The target is the lysozyme inhibitor LprI-like N-terminal domain-containing protein from Pleomorphomonas.

Target sequence: MEMPMRGFLAFCLAMVIGGVAQAQDGNPAEPTDADRQKIAECVASAPHENVSPLGCIGMVSDPCLAEPDNESTPMMAACLEREAAIWDERLNDDYQALIDRLDKTEAAKLRDSQRAWLAVRDATCDIEGSFWQGGTGYGGAIAGCMLRETGARDISLVALRTYLDQ

Starting minibinder sequence: MFEYFKNFSDREKPLYIFEYEYRVELYEMMMEKVKKNPSLDPERKEKYLEFAEKNIKLMKEALEKILS

A model of the two together, with the target as the first chain:
Amino acid sequence: MEMPMRGFLAFCLAMVIGGVAQAQDGNPAEPTDADRQKIAECVASAPHENVSPLGCIGMVSDPCLAEPDNESTPMMAACLEREAAIWDERLNDDYQALIDRLDKTEAAKLRDSQRAWLAVRDATCDIEGSFWQGGTGYGGAIAGCMLRETGARDISLVALRTYLDQ
Amino acid sequence: MFEYFKNFSDREKPLYIFEYEYRVELYEMMMEKVKKNPSLDPERKEKYLEFAEKNIKLMKEALEKILS
Repeated sequence: MEMPMRGFLAFCLAMVIGGVAQAQDGNPAEPTDADRQKIAECVASAPHENVSPLGCIGMVSDPCLAEPDNESTPMMAACLEREAAIWDERLNDDYQALIDRLDKTEAAKLRDSQRAWLAVRDATCDIEGSFWQGGTGYGGAIAGCMLRETGARDISLVALRTYLDQ
Repeated sequence: MFEYFKNFSDREKPLYIFEYEYRVELYEMMMEKVKKNPSLDPERKEKYLEFAEKNIKLMKEALEKILS
């Protein structure tokens, strides 16, 4: 009864989905689910491979930056922001998971630590950006710093969570 | 800074140890990337390397105090 109608509907949806997907791939700073999975698998596997999880920073941005079409300063910043958004999502999730598991006093100290880290990140990346001011990579330098700082902080919170699980 | 760490519990100290250890490693990785990039201006390289080395020294000093 529904098979012919579902087949007809699926045909229409496939054409709409195909068109929409191609029209919506115009934001180079938007991470994909494949990007998120790459980062998650890298971070999860690093301890078992006896390597630093800091090596996972760049897993999405490095291939993006290597593409010849992405050599402009705005596109380089977009490549870095694409990965930084993944680390920001992870950081917010990992931070909240720790807040929920810590006692009231410990959680208050973690909140203070997170606010202090945000201030340090912003100041650090402003200073690092100034070293490259007047060069072609200034916007990329700030975006690169934001990526590294956000990734390293998430990795630190993951390490704390792993320590607390022991 | 060091008095701030004196009030941390055993459950909180590991976060600061991990943070400082990873920040040292992060600066060391960046120093190597900066040294190997021929497109960067030599004066700006030198300023960055001096900044990174100073931060590494400060973080290692903080780690020493936390671990003592």

All structures and binding effects here are computed predictions, so experiments might show something different.

What happens when the binder's first template, the starting design, is edited from Y to M at position 48? This tyrosine in the second helix lies against the target's E128, F131 and W132.

Result: The variant underperforms in silico and has no reliable placement on the target. In this template, the broad ring may supply support that a slender methionine cannot. The edit is dropped.

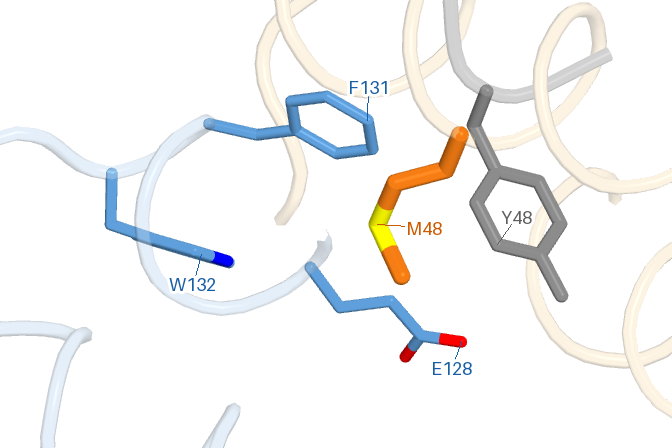
Y to M at position 48 beside E128, F131 and W132, with the old side chain gray, the new one orange and target residues blue. Here and below, any dashes link polar atoms that lie close in one sampled model; the text follows the consensus of the predictions, so the two can differ.

What does M to Y at position 30 do? The methionine, in the binder's first helix, rests on the target's R148.

Result: Tighter binding is predicted, and this variant becomes the template. Y30 keeps the R148 contact, while the binder's L26 gains the target's L54 and A152, and its F51 gains T124. An aromatic face suits arginine's flat, charged end and may help settle both helices.

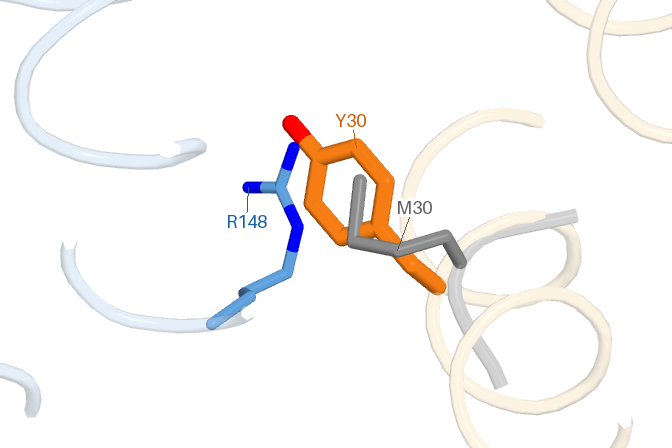
M to Y at position 30, with the target's R148.

How does Y to W at position 22 fare? This first-helix tyrosine nestles among the target's P53, L54, I155 and S156.

Result: The variant is predicted to bind much more weakly, with no trustworthy bound arrangement. Tryptophan's double ring is probably too bulky for the site. The template keeps Y22.

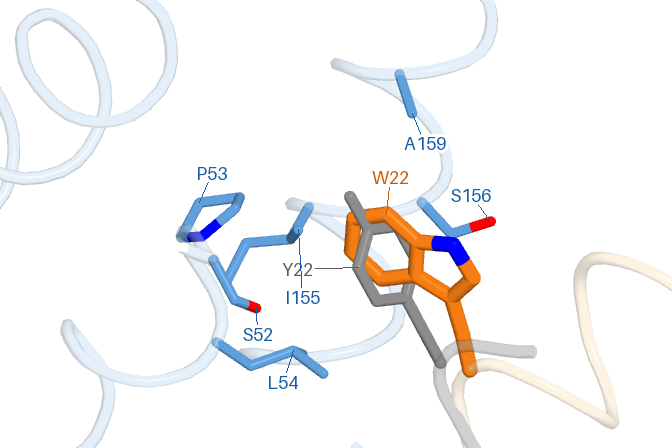
Y to W at position 22, with the target's P53, L54, I155 and S156.

What about E to K at position 25? From the first helix, the glutamate hydrogen-bonds to the target's S52 and leans on L54.

Result: The edit is predicted to be very harmful, and the binder's placement becomes uncertain. Lysine reverses the charge and cannot accept a hydrogen bond, which plausibly costs the link to S52. E25 stays.

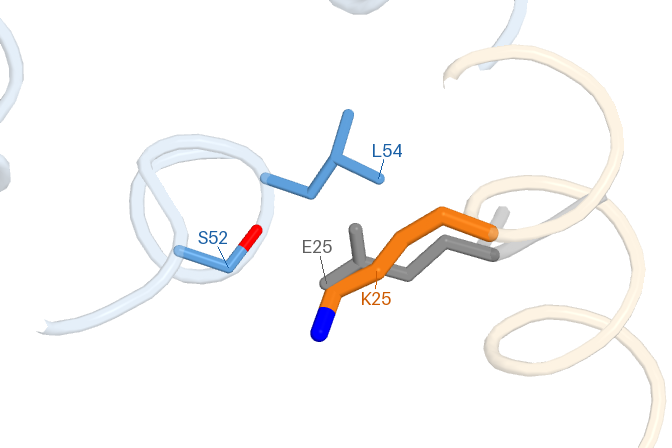
E to K at position 25 near the target's S52 and L54, with the variant overlaid on the template's pose.

What follows from E to L at position 19? This first-helix glutamate forms a salt bridge with the target's R153 and a hydrogen bond with S156.

Result: Predicted binding is far weaker, and no dependable complex emerges. Leucine can make neither polar interaction and would likely leave R153 without its partner. The edit is set aside.

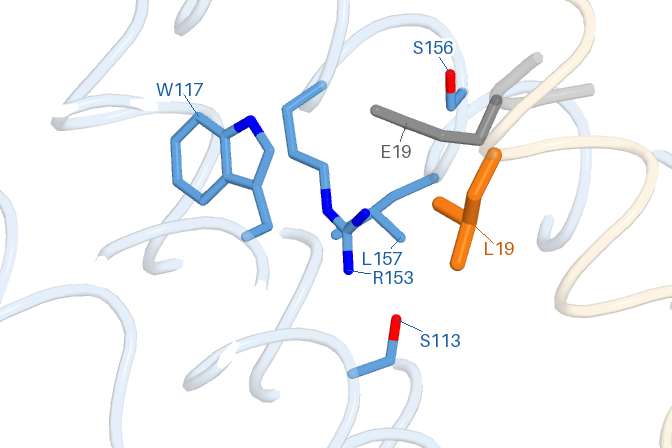
E to L at position 19, with the target's R153, S156 and their neighbors.

What is the effect of Y to Q at position 22? The template's tyrosine still sits against the target's P53, L54, I155 and S156.

Result: This variant underperforms badly in silico and is discarded. Q22 touches only S156, while the binder's F18 loses S156 and its F51 loses T124. Taken with the tryptophan variant, this suggests a site that needs nonpolar surface of about tyrosine's size.

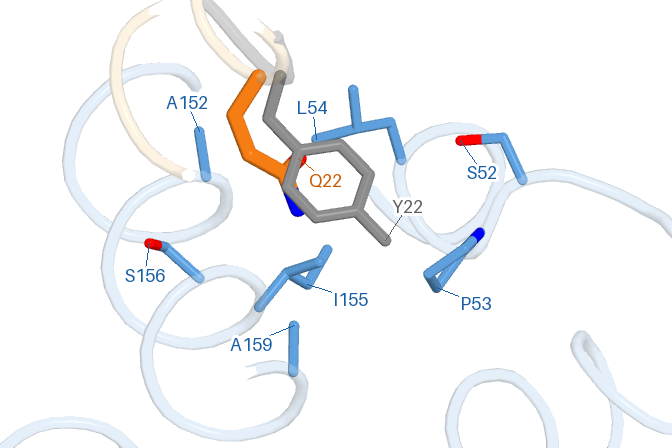
Y to Q at position 22, with the target's P53, L54, I155 and S156.

How does the binder respond to L to V at position 40? The leucine, in the loop between the helices, touches the target's W132.

Result: The variant is predicted to bind more weakly, so L40 stays. Valine still meets W132, but the binder's V34 loses that contact and its F18 loses S156. The shorter side chain may hold the loop less snugly around the tryptophan.

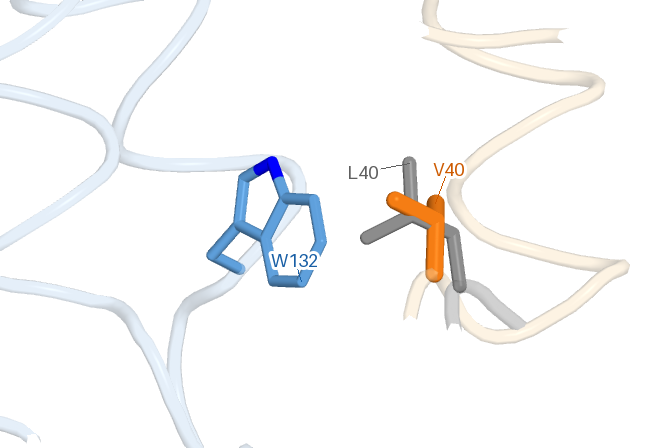
L to V at position 40, with the target's W132.

What comes of E to D at position 25? The template's glutamate is the residue that bonds to the target's S52 and touches L54.

Result: In silico the variant underperforms by a wide margin, without a credible docked position, and is dropped. Aspartate keeps the charge but is one carbon shorter, so reach probably matters as well.

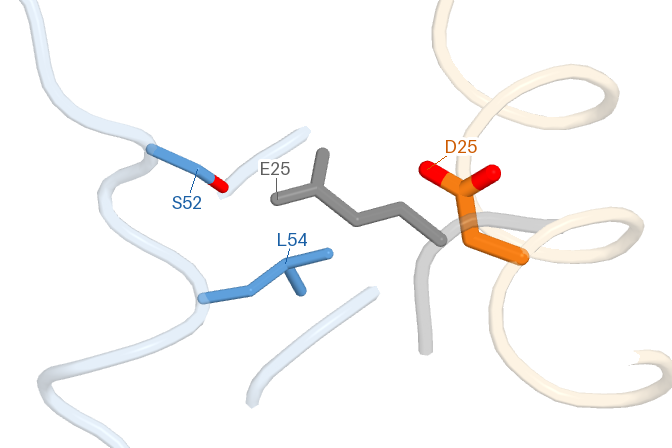
E to D at position 25, with the target's S52 and L54.

What does Y to K at position 4 do? This tyrosine, in the binder's N-terminal loop, lies against the target's D112.

Result: The edit is predicted to be harmless but brings no gain, so the template is unchanged. K4 makes no lasting target contact, although its charge complements D112. This peripheral position seems to contribute little.

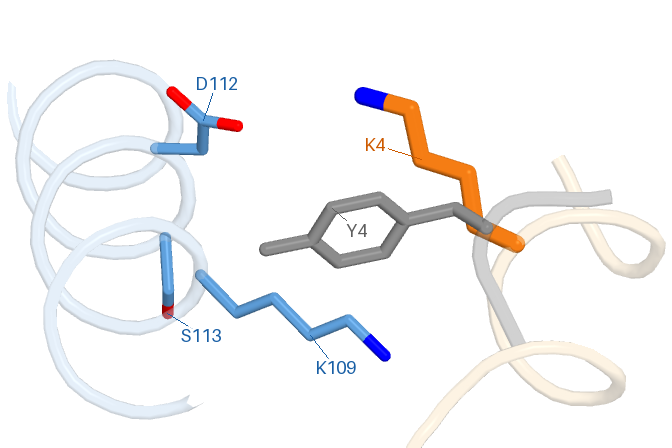
Y to K at position 4, with the target's K109, D112 and S113.

How does F to L at position 18 turn out? The first-helix phenylalanine covers the target's S156, A159, L160 and Y163.

Result: Much weaker binding is predicted, and the complex cannot be modelled with confidence. Leucine is also hydrophobic, so its shape may fit this patch poorly in this template. F18 remains.

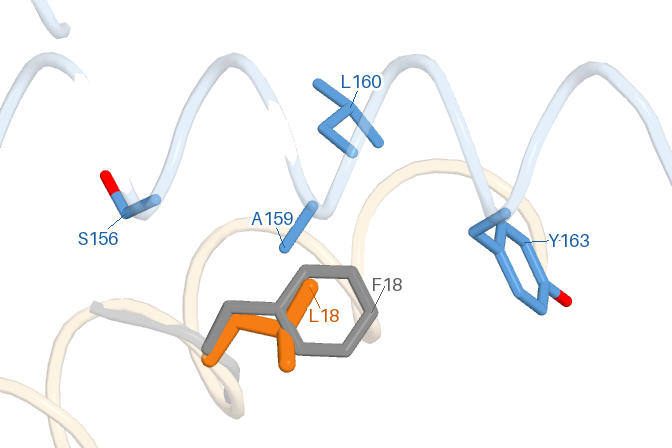
F to L at position 18, with the target's S156, A159, L160 and Y163.

What about K to M at position 33? This first-helix lysine only grazes the target's D62.

Result: The edit is predicted to be severely harmful, leaving the binding position unresolved, and is not kept. So faint a contact does not explain so large a loss, though longer-range attraction to D62 could play a part.

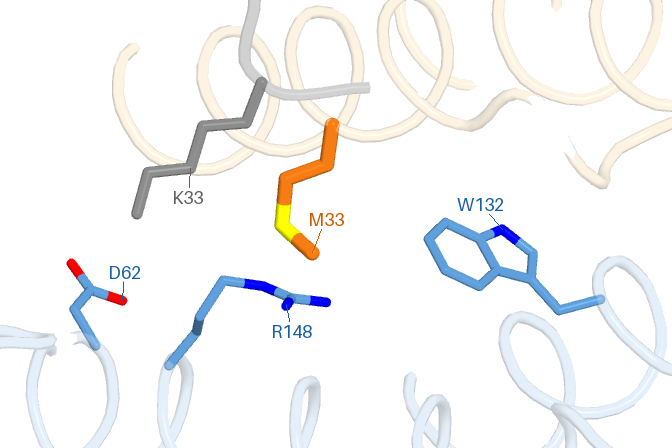
K to M at position 33, with the target's D62, W132 and R148.

What happens with R to I at position 44? The second-helix arginine lies on the target's F131 and W132 and hydrogen-bonds to the backbone of F131 and Q133.

Result: The variant outperforms the template in silico and replaces it. I44 gives up the hydrogen bonds but stays against both rings. Elsewhere, the binder's Y30 gains a hydrogen bond to R148, while its V34 and Y48 lose W132. A compact hydrophobic group may suit this aromatic surface better than a flexible, charged one.

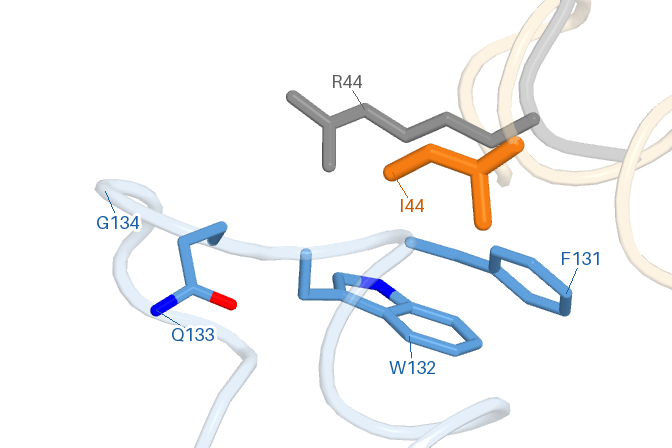
R to I at position 44, with the target's F131, W132, Q133 and G134.

What follows from F to L at position 51? This second-helix phenylalanine spans the target's T124, I127, E128 and F131.

Result: Binding is predicted to weaken, and F51 stays. Leucine retains only E128 and F131. New hydrogen bonds from the binder's Y27 to E149 and its Y48 to W132 evidently do not compensate, suggesting that the ring's reach toward T124 and I127 matters.

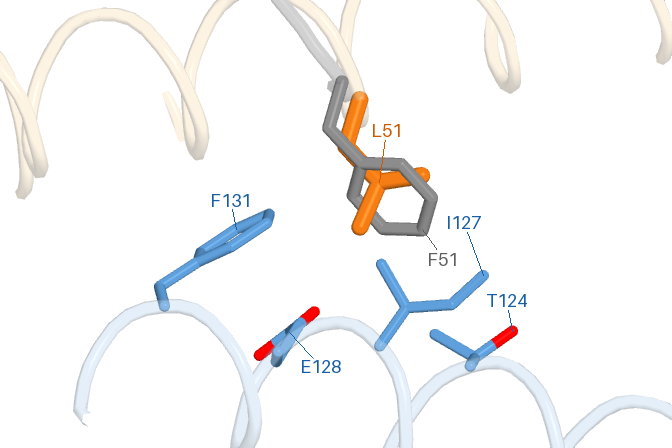
F to L at position 51, with the target's T124, I127, E128 and F131.

How does F to I at position 18 fare? The phenylalanine still contacts the target's S156, A159, L160 and Y163.

Result: Predicted binding is about the same, and the template stands. I18 keeps only S156 and A159, while the binder's Y48 regains W132 and hydrogen-bonds to it. A ring is apparently not essential here. The contrast with leucine could reflect isoleucine's different branching or the template now carrying I44.

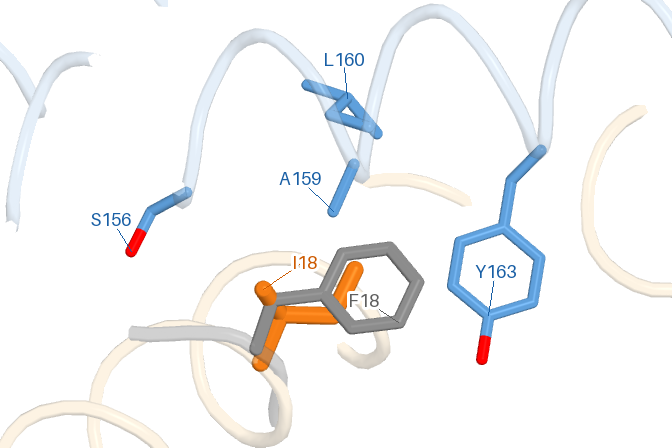
F to I at position 18, with the target's S156, A159, L160 and Y163.

What is the effect of E to M at position 25? The glutamate continues to bond with the target's S52 and rest on L54.

Result: The variant is predicted to bind far more weakly, finds no convincing placement and is dropped. Methionine offers length but no carboxylate. Together with lysine and aspartate, it suggests that this position needs both glutamate's acidic tip and its reach.

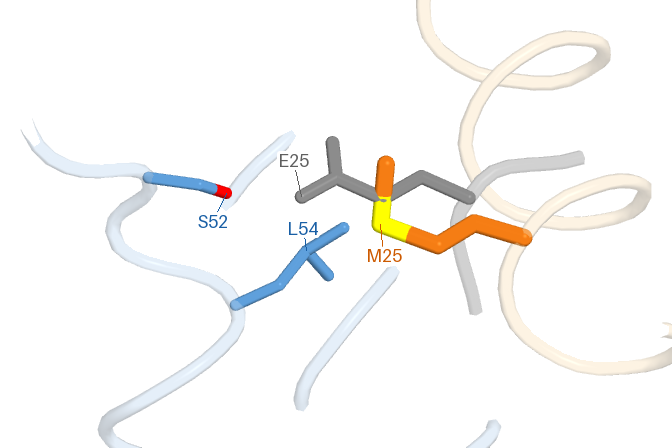
E to M at position 25, with the target's S52 and L54.

What does P to L at position 14 do? The proline, near the start of the first helix, touches the target's Y163.

Result: The edit is predicted to be very helpful and is carried into the template. L14 keeps Y163. The binder's F8 and L15 gain K109 and its Y16 gains S113, while L15 loses L160 and Y30 loses its hydrogen bond to R148. Leucine may cover Y163 better and let this end of the helix settle more favorably.

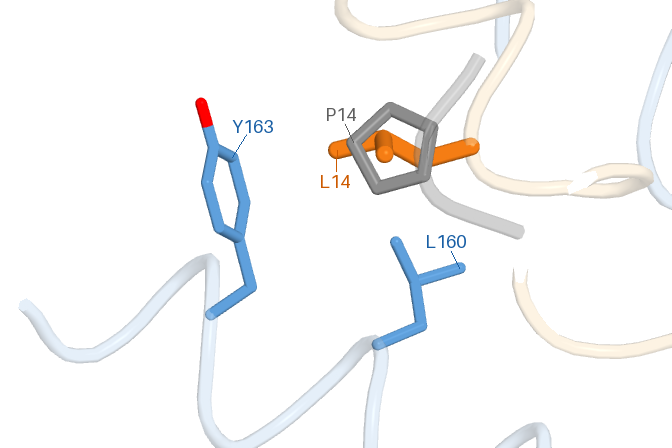
P to L at position 14, with the target's L160 and Y163.

How does Y to M at position 48 behave in the present template? The tyrosine now contacts the target's E128 and F131, but not W132.

Result: This time the edit is predicted to be harmless, though without benefit, and Y48 is retained. M48 touches only F131, and the binder's I44 loses that residue. Meanwhile, its Y30 hydrogen-bonds to E128 and its Y27 to E149. These bonds may compensate, or the edits accumulated in the template may have reduced its reliance on Y48.

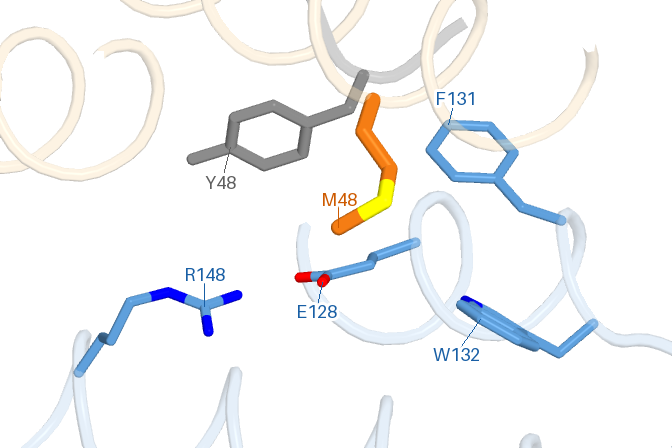
Y to M at position 48, with the target's E128, F131, W132 and R148.

What comes of Y to N at position 16? This first-helix tyrosine rests against the target's S113.

Result: The variant underperforms in silico and is not adopted. N16 scarcely reaches S113, and the binder's F8 contact and E12 salt bridge with K109 both disappear, despite new contacts for its R11 and L15. The large ring probably helps position this stretch of the binder.

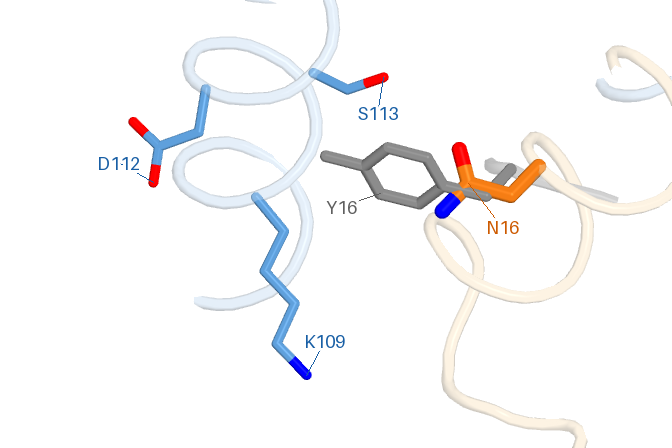
Y to N at position 16, with the target's K109, D112 and S113.

What happens with L to P at position 15? The first-helix leucine lies against the target's K109 and L110.

Result: Little change in binding is predicted, and the template keeps L15. Proline touches L110 and L160, and the binder's Y30 and Y48 gain hydrogen bonds, but its E19 loses the bond to S156. These shifts may cancel out, and proline is often tolerated near the start of a helix.

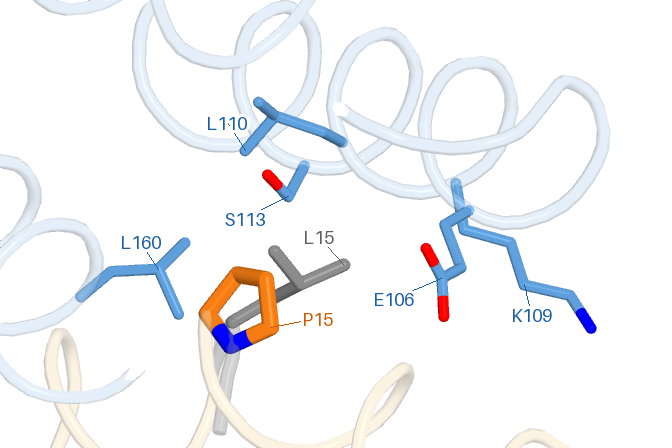
L to P at position 15, with the target's K109, L110 and L160.

The best design overall carries M to Y at position 30, R to I at position 44 and P to L at position 14. It far outperforms the starting design in silico, with a confidently modelled interface.

Final sequence: MFEYFKNFSDREKLLYIFEYEYRVELYEMYMEKVKKNPSLDPEIKEKYLEFAEKNIKLMKEALEKILS

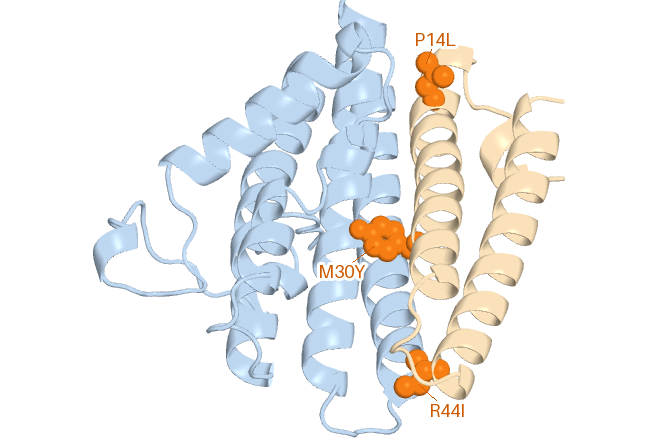
The final complex, with the target pale blue, the binder pale orange and side chains that differ from the start as orange spheres.

What does this target want from a binder? Along the first helix, the predictions favor leucine at 14 against the target's Y163, a large ring at 16 over S113, and phenylalanine or isoleucine at 18 by S156 and A159. They favor tyrosine at 22 among P53, L54 and I155, and at 30 against R148. Between these sit the glutamates at 19, paired with the target's R153, and at 25, reaching S52.

On the second helix, they favor hydrophobic cover for the target's I127, F131 and W132, with isoleucine at 44 and phenylalanine at 51, supported by leucine at 40 in the loop. Binder positions 4 and 15 appear more forgiving, while tolerance at 48 depends on the template.

The predictions argue against replacing either glutamate, putting tryptophan or glutamine at 22 or leucine at 18, and shrinking the side chains at 16, 40 or 51. They also favor keeping the binder's K33, however slight its contact looks.